Researcher: A methionine on one helix of the target, a bacterial anti-sigma factor antagonist, sits surrounded by side chains of our starting nanobody.

The target is: MVQGFSASTTHLDNGIVAVHLHGYLDAYTAPQLDEMLGSLVEQGVTRVIMDCAELEYISSAGLGVFMAHLEPLRSAGGDLKICSLNERIATIMDMLGFQHIFHITEHPDQAYAAFMQHPDRQ

The starting binder is: QVQLQESGGGLVQAGDSLRLSCTTSGSTISDLTHGWFRQAPGEEREFGASILSEDNTNYADSVKGRFTISRDNAKNTVYLQMNSLKAEDTAVYYCAALEFSSGEGGLIPLYWGQGTQVTVSS

Backbone model:
């Protein structure tokens, strides 16, 4: 039995939505996140923070969901920022070069601040 | 079973060069992503460099321009060429390997070597 997965949202100021991930994001649970992110995009959300503080596991399918939503958010003028990765997931991200693709920070406050520094640039 | 063996560490003086090797058994290195990490006493393990293919490399800012990661598929070996060494490069250096295609049932498989000591004296 796979441990549970859940995702919840917090709507912050300036149209930013934090998505709080819990548990195991694998091929079995990735579609749930994919649907949630798609729904946020349909609602006009363009600025997303993926809060991974309680994320214990991610598979290649889970990473695929992050990748699939990055371009749509950026094309709409926003971004998908990632924060609070545990050591194992951070290691995987570093080795795959995801720090050159995604904006990754240690704490959600840093991700929020980064959105505030980029609202009208270029 | 994938196994990693580091070699090439030692004591050098600031400004010297050193080349680390990571020989892989149990899989062909073209099927893996390799990385080099380092850990100074009392510090957390820190990303240095990774290679996904011969042309796809990633570097931490602290080593960019001084360190070069490469691979020799015929020897099933990944290298870290370290130039212009500084005292702050003193650490145990660990080779890591990542197996993307077999991430079912757990985290994406992540393998570590035992580490090799690099000491840079001033």
């Amino acid at each position: 039995m796979v441990q549970g997965f859940s995702a919840s949202t917090t709507h912050l100021d300036n149209g930013i939505v934090a998505v709080h991930l819990h548990g195991y994001l694998d091929a079995y649970t990735a579609p749930q996140l994919d649907e949630m992110l798609g729904s946020l995009v349909e609602q006009g959300v363009t600025r997303v923070i993926m809060d991974c503080a309680e994320l214990e596991y991610i598979s290649s399918a889970g990473l695929g969901v992050f990748m699939a939503h990055l371009e749509p958010l950026r094309s709409a003028g926003g971004d998908l920022k990632i924060c609070s990765l545990n050591e194992r997931i951070a290691t995987i991200m570093d080795m795959l070069g995801f720090q050159h693709i995604f904006h990754i920070t240690e704490h959600p406050d840093q991700a929020y601040a980064a959105f505030m520094q980029h609202p009208d640039r270029q | 079973q994938v196994q990693l063996q580091e070699s090439g560490g030692g004591l050098v003086q600031a400004g010297d060069s050193l080349r680390l090797s990571c020989t892989t058994s149990g899989s062909t290195i073209s099927d893996l992503t390799h990385g080099w990490f380092r850990q100074a006493p009392g510090e957390e393990r820190e990303f240095g460099a990774s290679i996904l293919s011969e042309d796809n490399t990633n570097y931490a800012d602290s080593v960019k321009g001084r360190f070069t990661i490469s691979r020799d598929n015929a020897k099933n070996t990944v290298y870290l060429q370290m130039n212009s060494l500084k005292a702050e490069d003193t650490a145990v250096y660990y080779c890591a390997a990542l197996e993307f295609s077999s991430g079912e049932g757990g985290l994406i498989p992540l393998y570590w070597g035992q580490g090799t000591q690099v000491t840079v004296s001033s």

How do they meet?

Modeller: All structures and outcomes here are computed predictions, not laboratory measurements. That methionine is target M95, enclosed by binder T33, F37, S50, A96 and L98. The binder's third binding loop, CDR3, also reaches target Y57 and S59.

Researcher: What does editing the binder with T33V/L98I do?

Modeller: It is superior by the score and becomes the running best. V33 in CDR1 still rests against target M95, and I98 in CDR3 against target I92, M95 and L96. The backbones of binder S101 and G105 gain hydrogen bonds to target S60 and S59, respectively. Trading threonine's hydroxyl for a methyl may suit this nonpolar patch, but neither edit is tested alone.

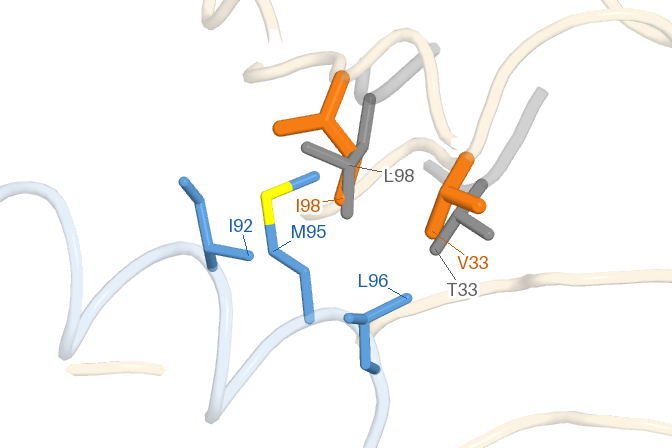
T33V/L98I beside target I92, M95 and L96, with old side chains gray, new ones orange and target residues blue. Dashes in these pictures mark polar contacts in a single prediction; the text goes by what most predictions agree on, which may be fewer bonds.

Researcher: And A96Q/E104L/P109I, all in CDR3?

Modeller: That variant is far inferior by the score, with no reliable pose. Binder A96 lies against target M95, whereas E104 and P109 only graze the target. A longer, polar glutamine may fit poorly beside the methionine.

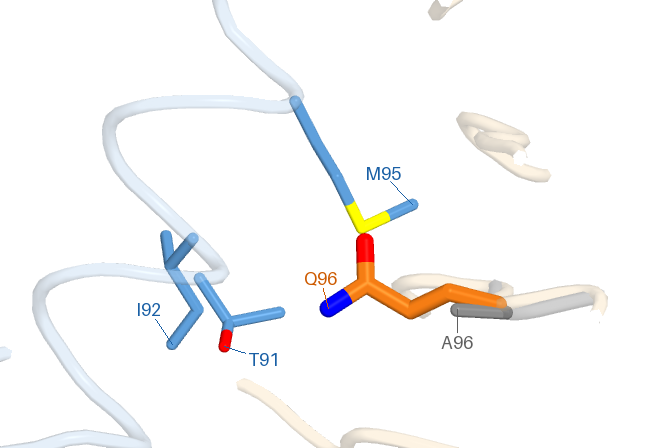
A96Q laid onto the earlier pose, with target T91, I92 and M95.

Researcher: How does H34Y/Y59F/S102A fare?

Modeller: By the score it is far inferior. Binder residue 34 now brushes target L96 instead of M95, residue 59 loses its faint touch on target H100, and residue 102 has no stable contact either way. The pose shifts, pulling binder V33, F37 and F47 off target M95, T91 and D94. The larger ring in CDR1 may be responsible.

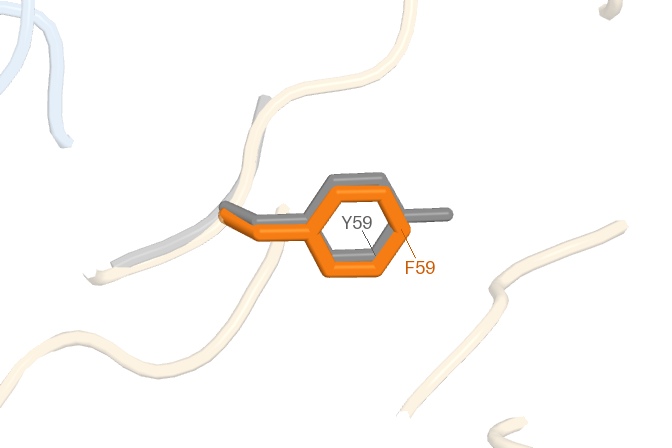
Y59F, with the old binder laid onto the new pose and no target residue near enough to draw.

Researcher: What about G35E/S102A?

Modeller: It comes out far inferior by the score, and its placement is uncertain. Binder G35 lies just within reach of target M95, so glutamate probably forces bulk and charge into a tight, nonpolar space. Binder S102 has no lasting contact to lose.

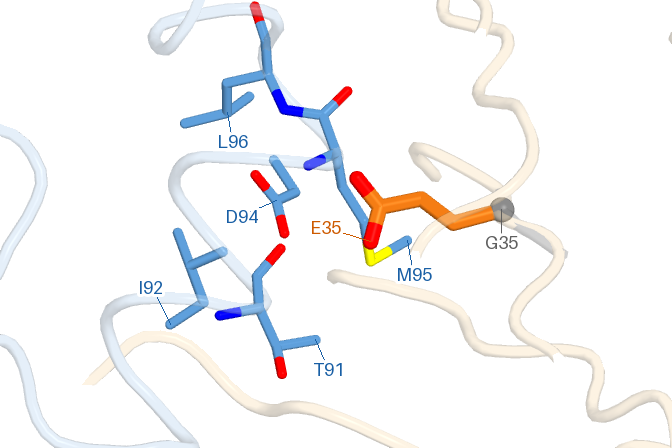
G35E laid onto the earlier pose, with target T91, I92, D94, M95 and L96.

Researcher: What happens with I108Y/P109D?

Modeller: The variant is inferior by the score. Binder I108 sits against target S59 and I92, its backbone bonded to R88. Tyrosine keeps target I92, meets Y57 and hydrogen-bonds to the I58 backbone, while binder D109 loses proline's light touch on target R88. The pose shifts and binder V33, F37 and F47 again leave their partners, which may outweigh the new bond.

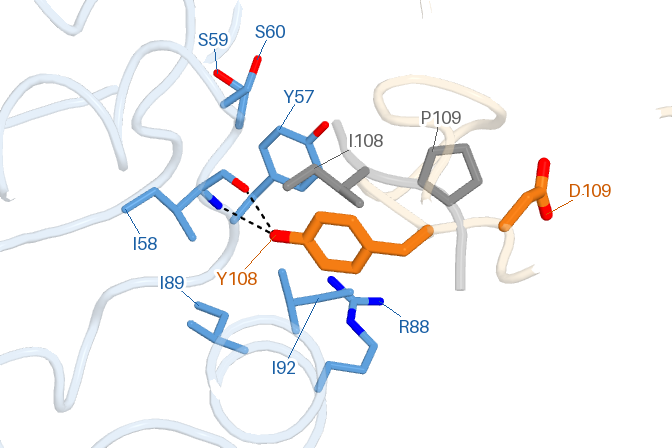
I108Y/P109D near target Y57, I58, S59, R88 and I92.

Researcher: And G35T/I98P/G105R?

Modeller: Far inferior by the score, without a trustworthy pose. Threonine may crowd target M95, and proline may distort CDR3 where I98 covers target I92, M95 and L96. Arginine replaces a glycine whose backbone bonds to target S59. Any of these could contribute.

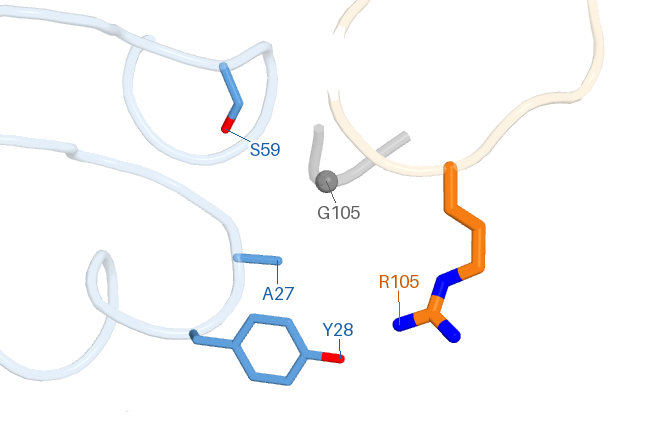
G105R laid onto the earlier pose, with target A27, Y28 and S59.

Researcher: How does V33T/E104G compare?

Modeller: It is about level by the score, so the running best stays. Threonine meets target M95 as valine does. Where binder E104 only skims target S60 and A61, glycine forms backbone hydrogen bonds with both. Binder G106 and L107 gain bonds to target Y57, while G105 loses its bond to target S59. Added hydrogen bonds need not improve a design.

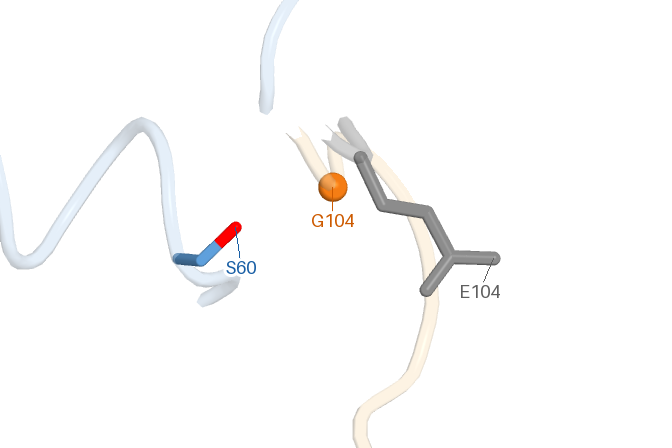
E104G beside target S60.

Researcher: What of F100L/G106M?

Modeller: The score is essentially unchanged, and neither edit is kept. Binder L100 retains phenylalanine's contact with target L96 and swaps packing on S60 for a backbone bond. Binder M106 reaches target D26, where glycine only grazes S59 and S60. Losing the backbone bonds from binder S101 and G105 may offset these gains.

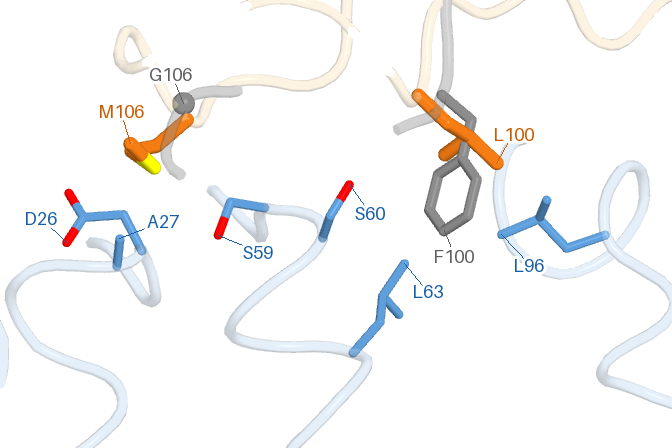
F100L/G106M with target D26, S59, S60 and L96.

Researcher: And I98L/L107R/P109D?

Modeller: This variant is superior by the score and becomes the running best, with V33 retained. The restored L98 covers the same target I92, M95 and L96. Binder R107 only brushes target Y57 and S59, giving up leucine's packing on Y57, and D109 skims target R88 as proline does. Binder F100 and S101 lose their contacts with target S60. Aspartate might complement the positive charge of R88, but the contacts do not explain the gain.

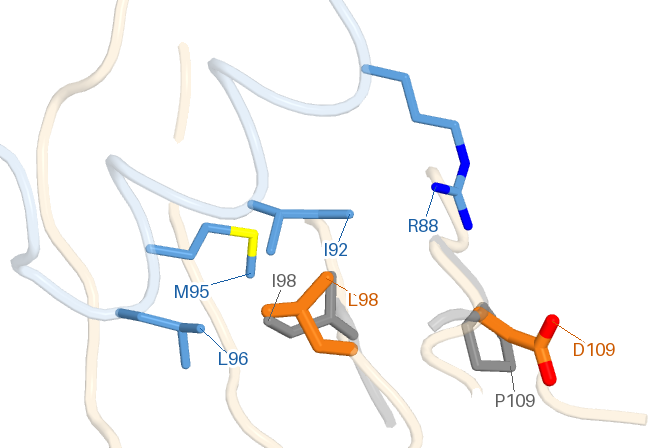
I98L/P109D with target R88, I92, M95 and L96.

Researcher: What does G35L/S50A/Y59H give?

Modeller: A design far inferior by the score, in a different pose. Binder S50 in CDR2 hydrogen-bonds to the backbone of target M95, and alanine lacks its hydroxyl. Binder L35 now rests on target L96, which A50 merely grazes, and H59 loses touch with target H100. Bulk at position 35 may displace the methionine.

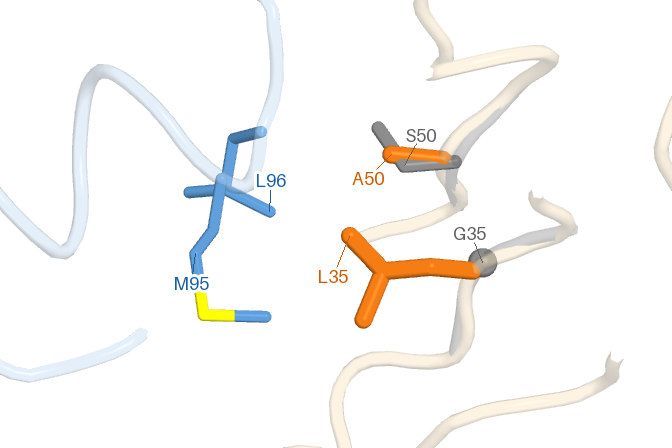
G35L/S50A with target M95 and L96, the old binder laid onto the new pose.

Researcher: How about L98F/E104R?

Modeller: It is far inferior by the score, and no dependable pose emerges. Binder E104 has no stable contact in the running best, so suspicion falls on F98. Its rigid ring may not fit where leucine nestles among target I92, M95 and L96.

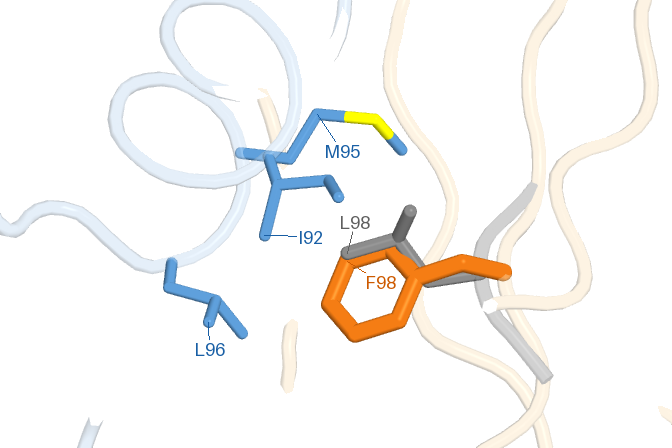
L98F laid onto the earlier pose, with target I92, M95 and L96.

Researcher: And S50N/N58R/I108K?

Modeller: By the score, far inferior, with the pose unresolved. All three alter established contacts: binder S50 with target M95, N58 with target G97 and H100, and I108 with target S59 and I92. Lysine's charge beside nonpolar I92 is one plausible cost, and crowding in CDR2 another.

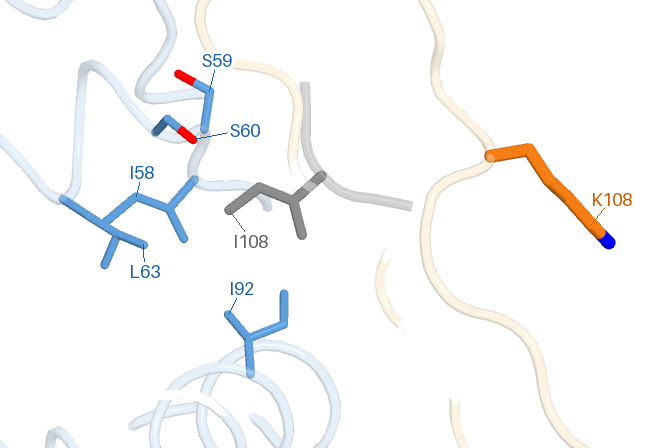
I108K laid onto the earlier pose, with target I58, S59, S60, L63 and I92.

Researcher: What follows from G105H/G106S?

Modeller: The result is far inferior by the score and cannot be placed reliably. These binder glycines bond through their backbones to target S59 and S60. Glycine allows turns and close approaches that other residues resist, so replacing both may disrupt the loop's fit.

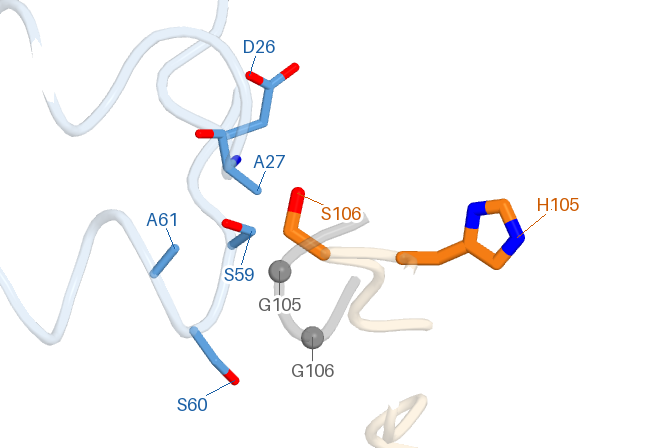
G105H/G106S laid onto the earlier pose, with target D26, A27, S59, S60 and A61.

Researcher: How does G35L/G106N/L110Y do?

Modeller: It ranks far inferior by the score, lacking a convincing pose. Leucine adds bulk beside target M95, asparagine replaces the glycine bonded to target S60, and tyrosine enlarges a side chain resting on target T91. Crowding is plausible at each.

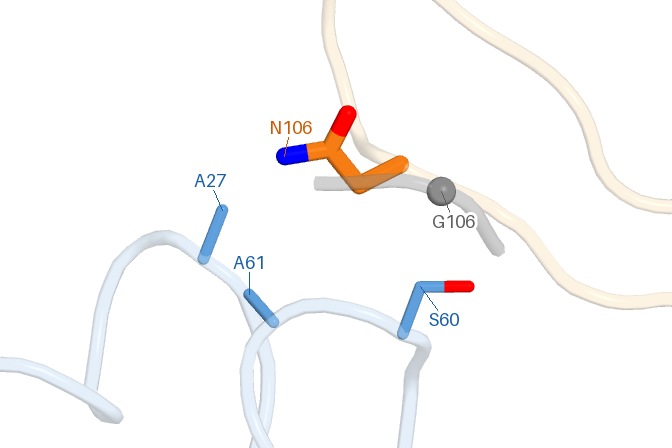
G106N laid onto the earlier pose, with target A27, S60 and A61.

Researcher: And L98D/F100L/G105E?

Modeller: That one is far inferior by the score. Binder D98 only skims target I92 and M95, L100 loses target L96, and E105 brushes target Y28 instead of bonding to S59. As the pose shifts, binder N58 leaves target H100 and G106 loses its bonds to target S60. Charge against the nonpolar patch is a likely cause, since F100L also appears in a variant that holds level.

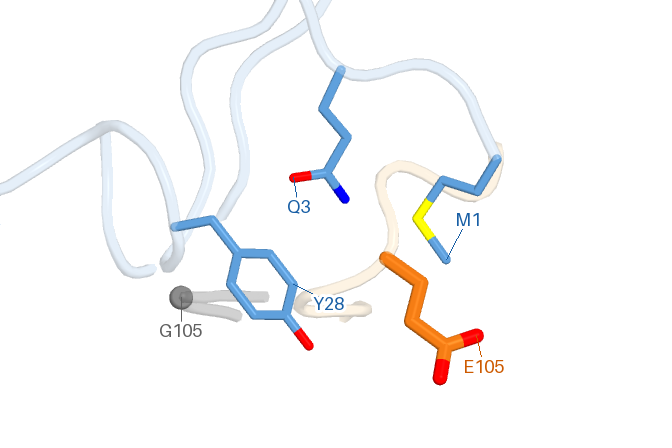
G105E with target M1, Q3 and Y28, the old binder laid onto the new pose.

Researcher: What about S50W/L110D?

Modeller: The score marks it far inferior, and its pose is uncertain. Tryptophan is probably too large for serine's place against target M95, while aspartate removes the nonpolar surface that binder L110 offers target T91.

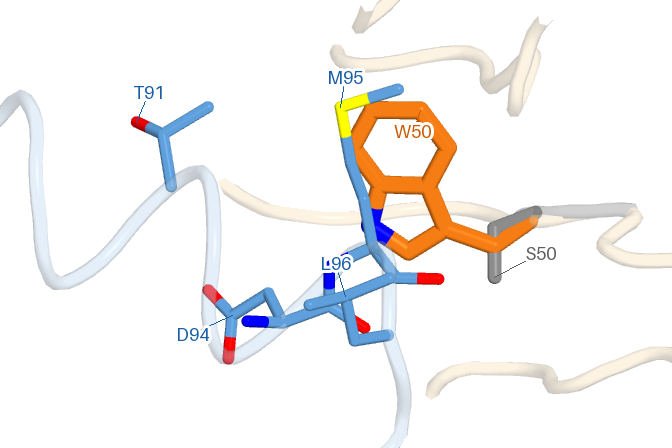
S50W laid onto the earlier pose, with target T91, D94, M95 and L96.

Researcher: How does V33P/S50P/G106D fare?

Modeller: It is inferior by the score. Binder P33 hardly reaches target M95, and P50 touches it without serine's hydrogen bond. Binder D106 keeps a backbone bond to target S60, lies against A27, S60 and A61, and adds bonds to S59 and A61, though binder G105 loses its own to S59. The richer loop contacts apparently do not repay the looser fit around M95.

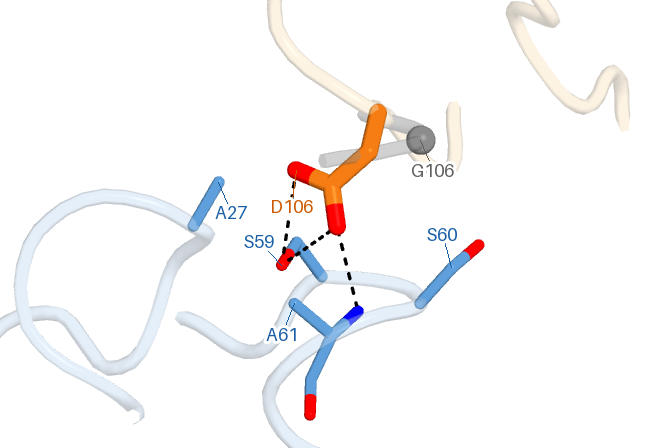
G106D with target A27, S59, S60 and A61.

Researcher: Which design is best overall?

Modeller: The one carrying T33V/L107R/P109D, with position 98 back at leucine. It is far superior to the start by the score, and its interface is predicted with confidence.

Its sequence is: QVQLQESGGGLVQAGDSLRLSCTTSGSTISDLVHGWFRQAPGEEREFGASILSEDNTNYADSVKGRFTISRDNAKNTVYLQMNSLKAEDTAVYYCAALEFSSGEGGRIDLYWGQGTQVTVSS

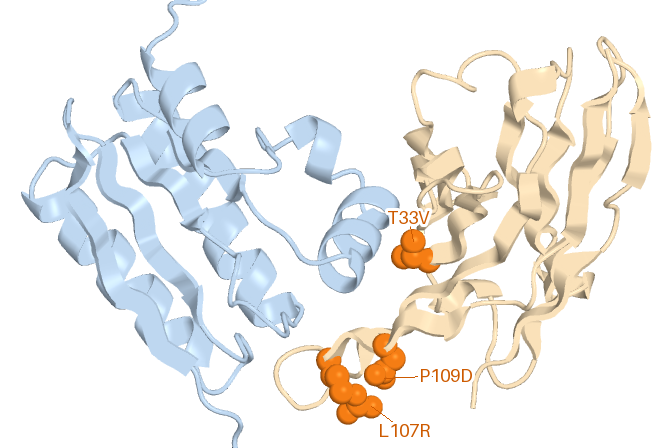
The final complex, target pale blue and binder pale orange, with side chains that differ from the start as orange spheres.

Researcher: What does this target want from a binder?

Modeller: The predictions favor a snug, mostly nonpolar cradle for target M95 and neighbouring I92 and L96. On the binder, that means valine or threonine at 33, glycine at 35, alanine at 96, leucine or isoleucine at 98, and serine at 50 to bond with the methionine's backbone. Around it, binder F37, L110 and W112 cover target T91, F47 meets target D94, L52 and F100 cover target L96, and N58 meets target G97 and H100.

They also favor binder glycines at 105 and 106 presenting backbone to target S59 and S60, although one variant tolerates M106, and isoleucine at 108 bridging target S59 and I92. Charge is accommodated at the lightly contacting binder positions 107 and 109. Because the edits come in groups, individual blame remains an inference, but the predictions argue against side chains at 35 or 105, bulk at 50, a ring at 98, and charge at 98, 108 or 110.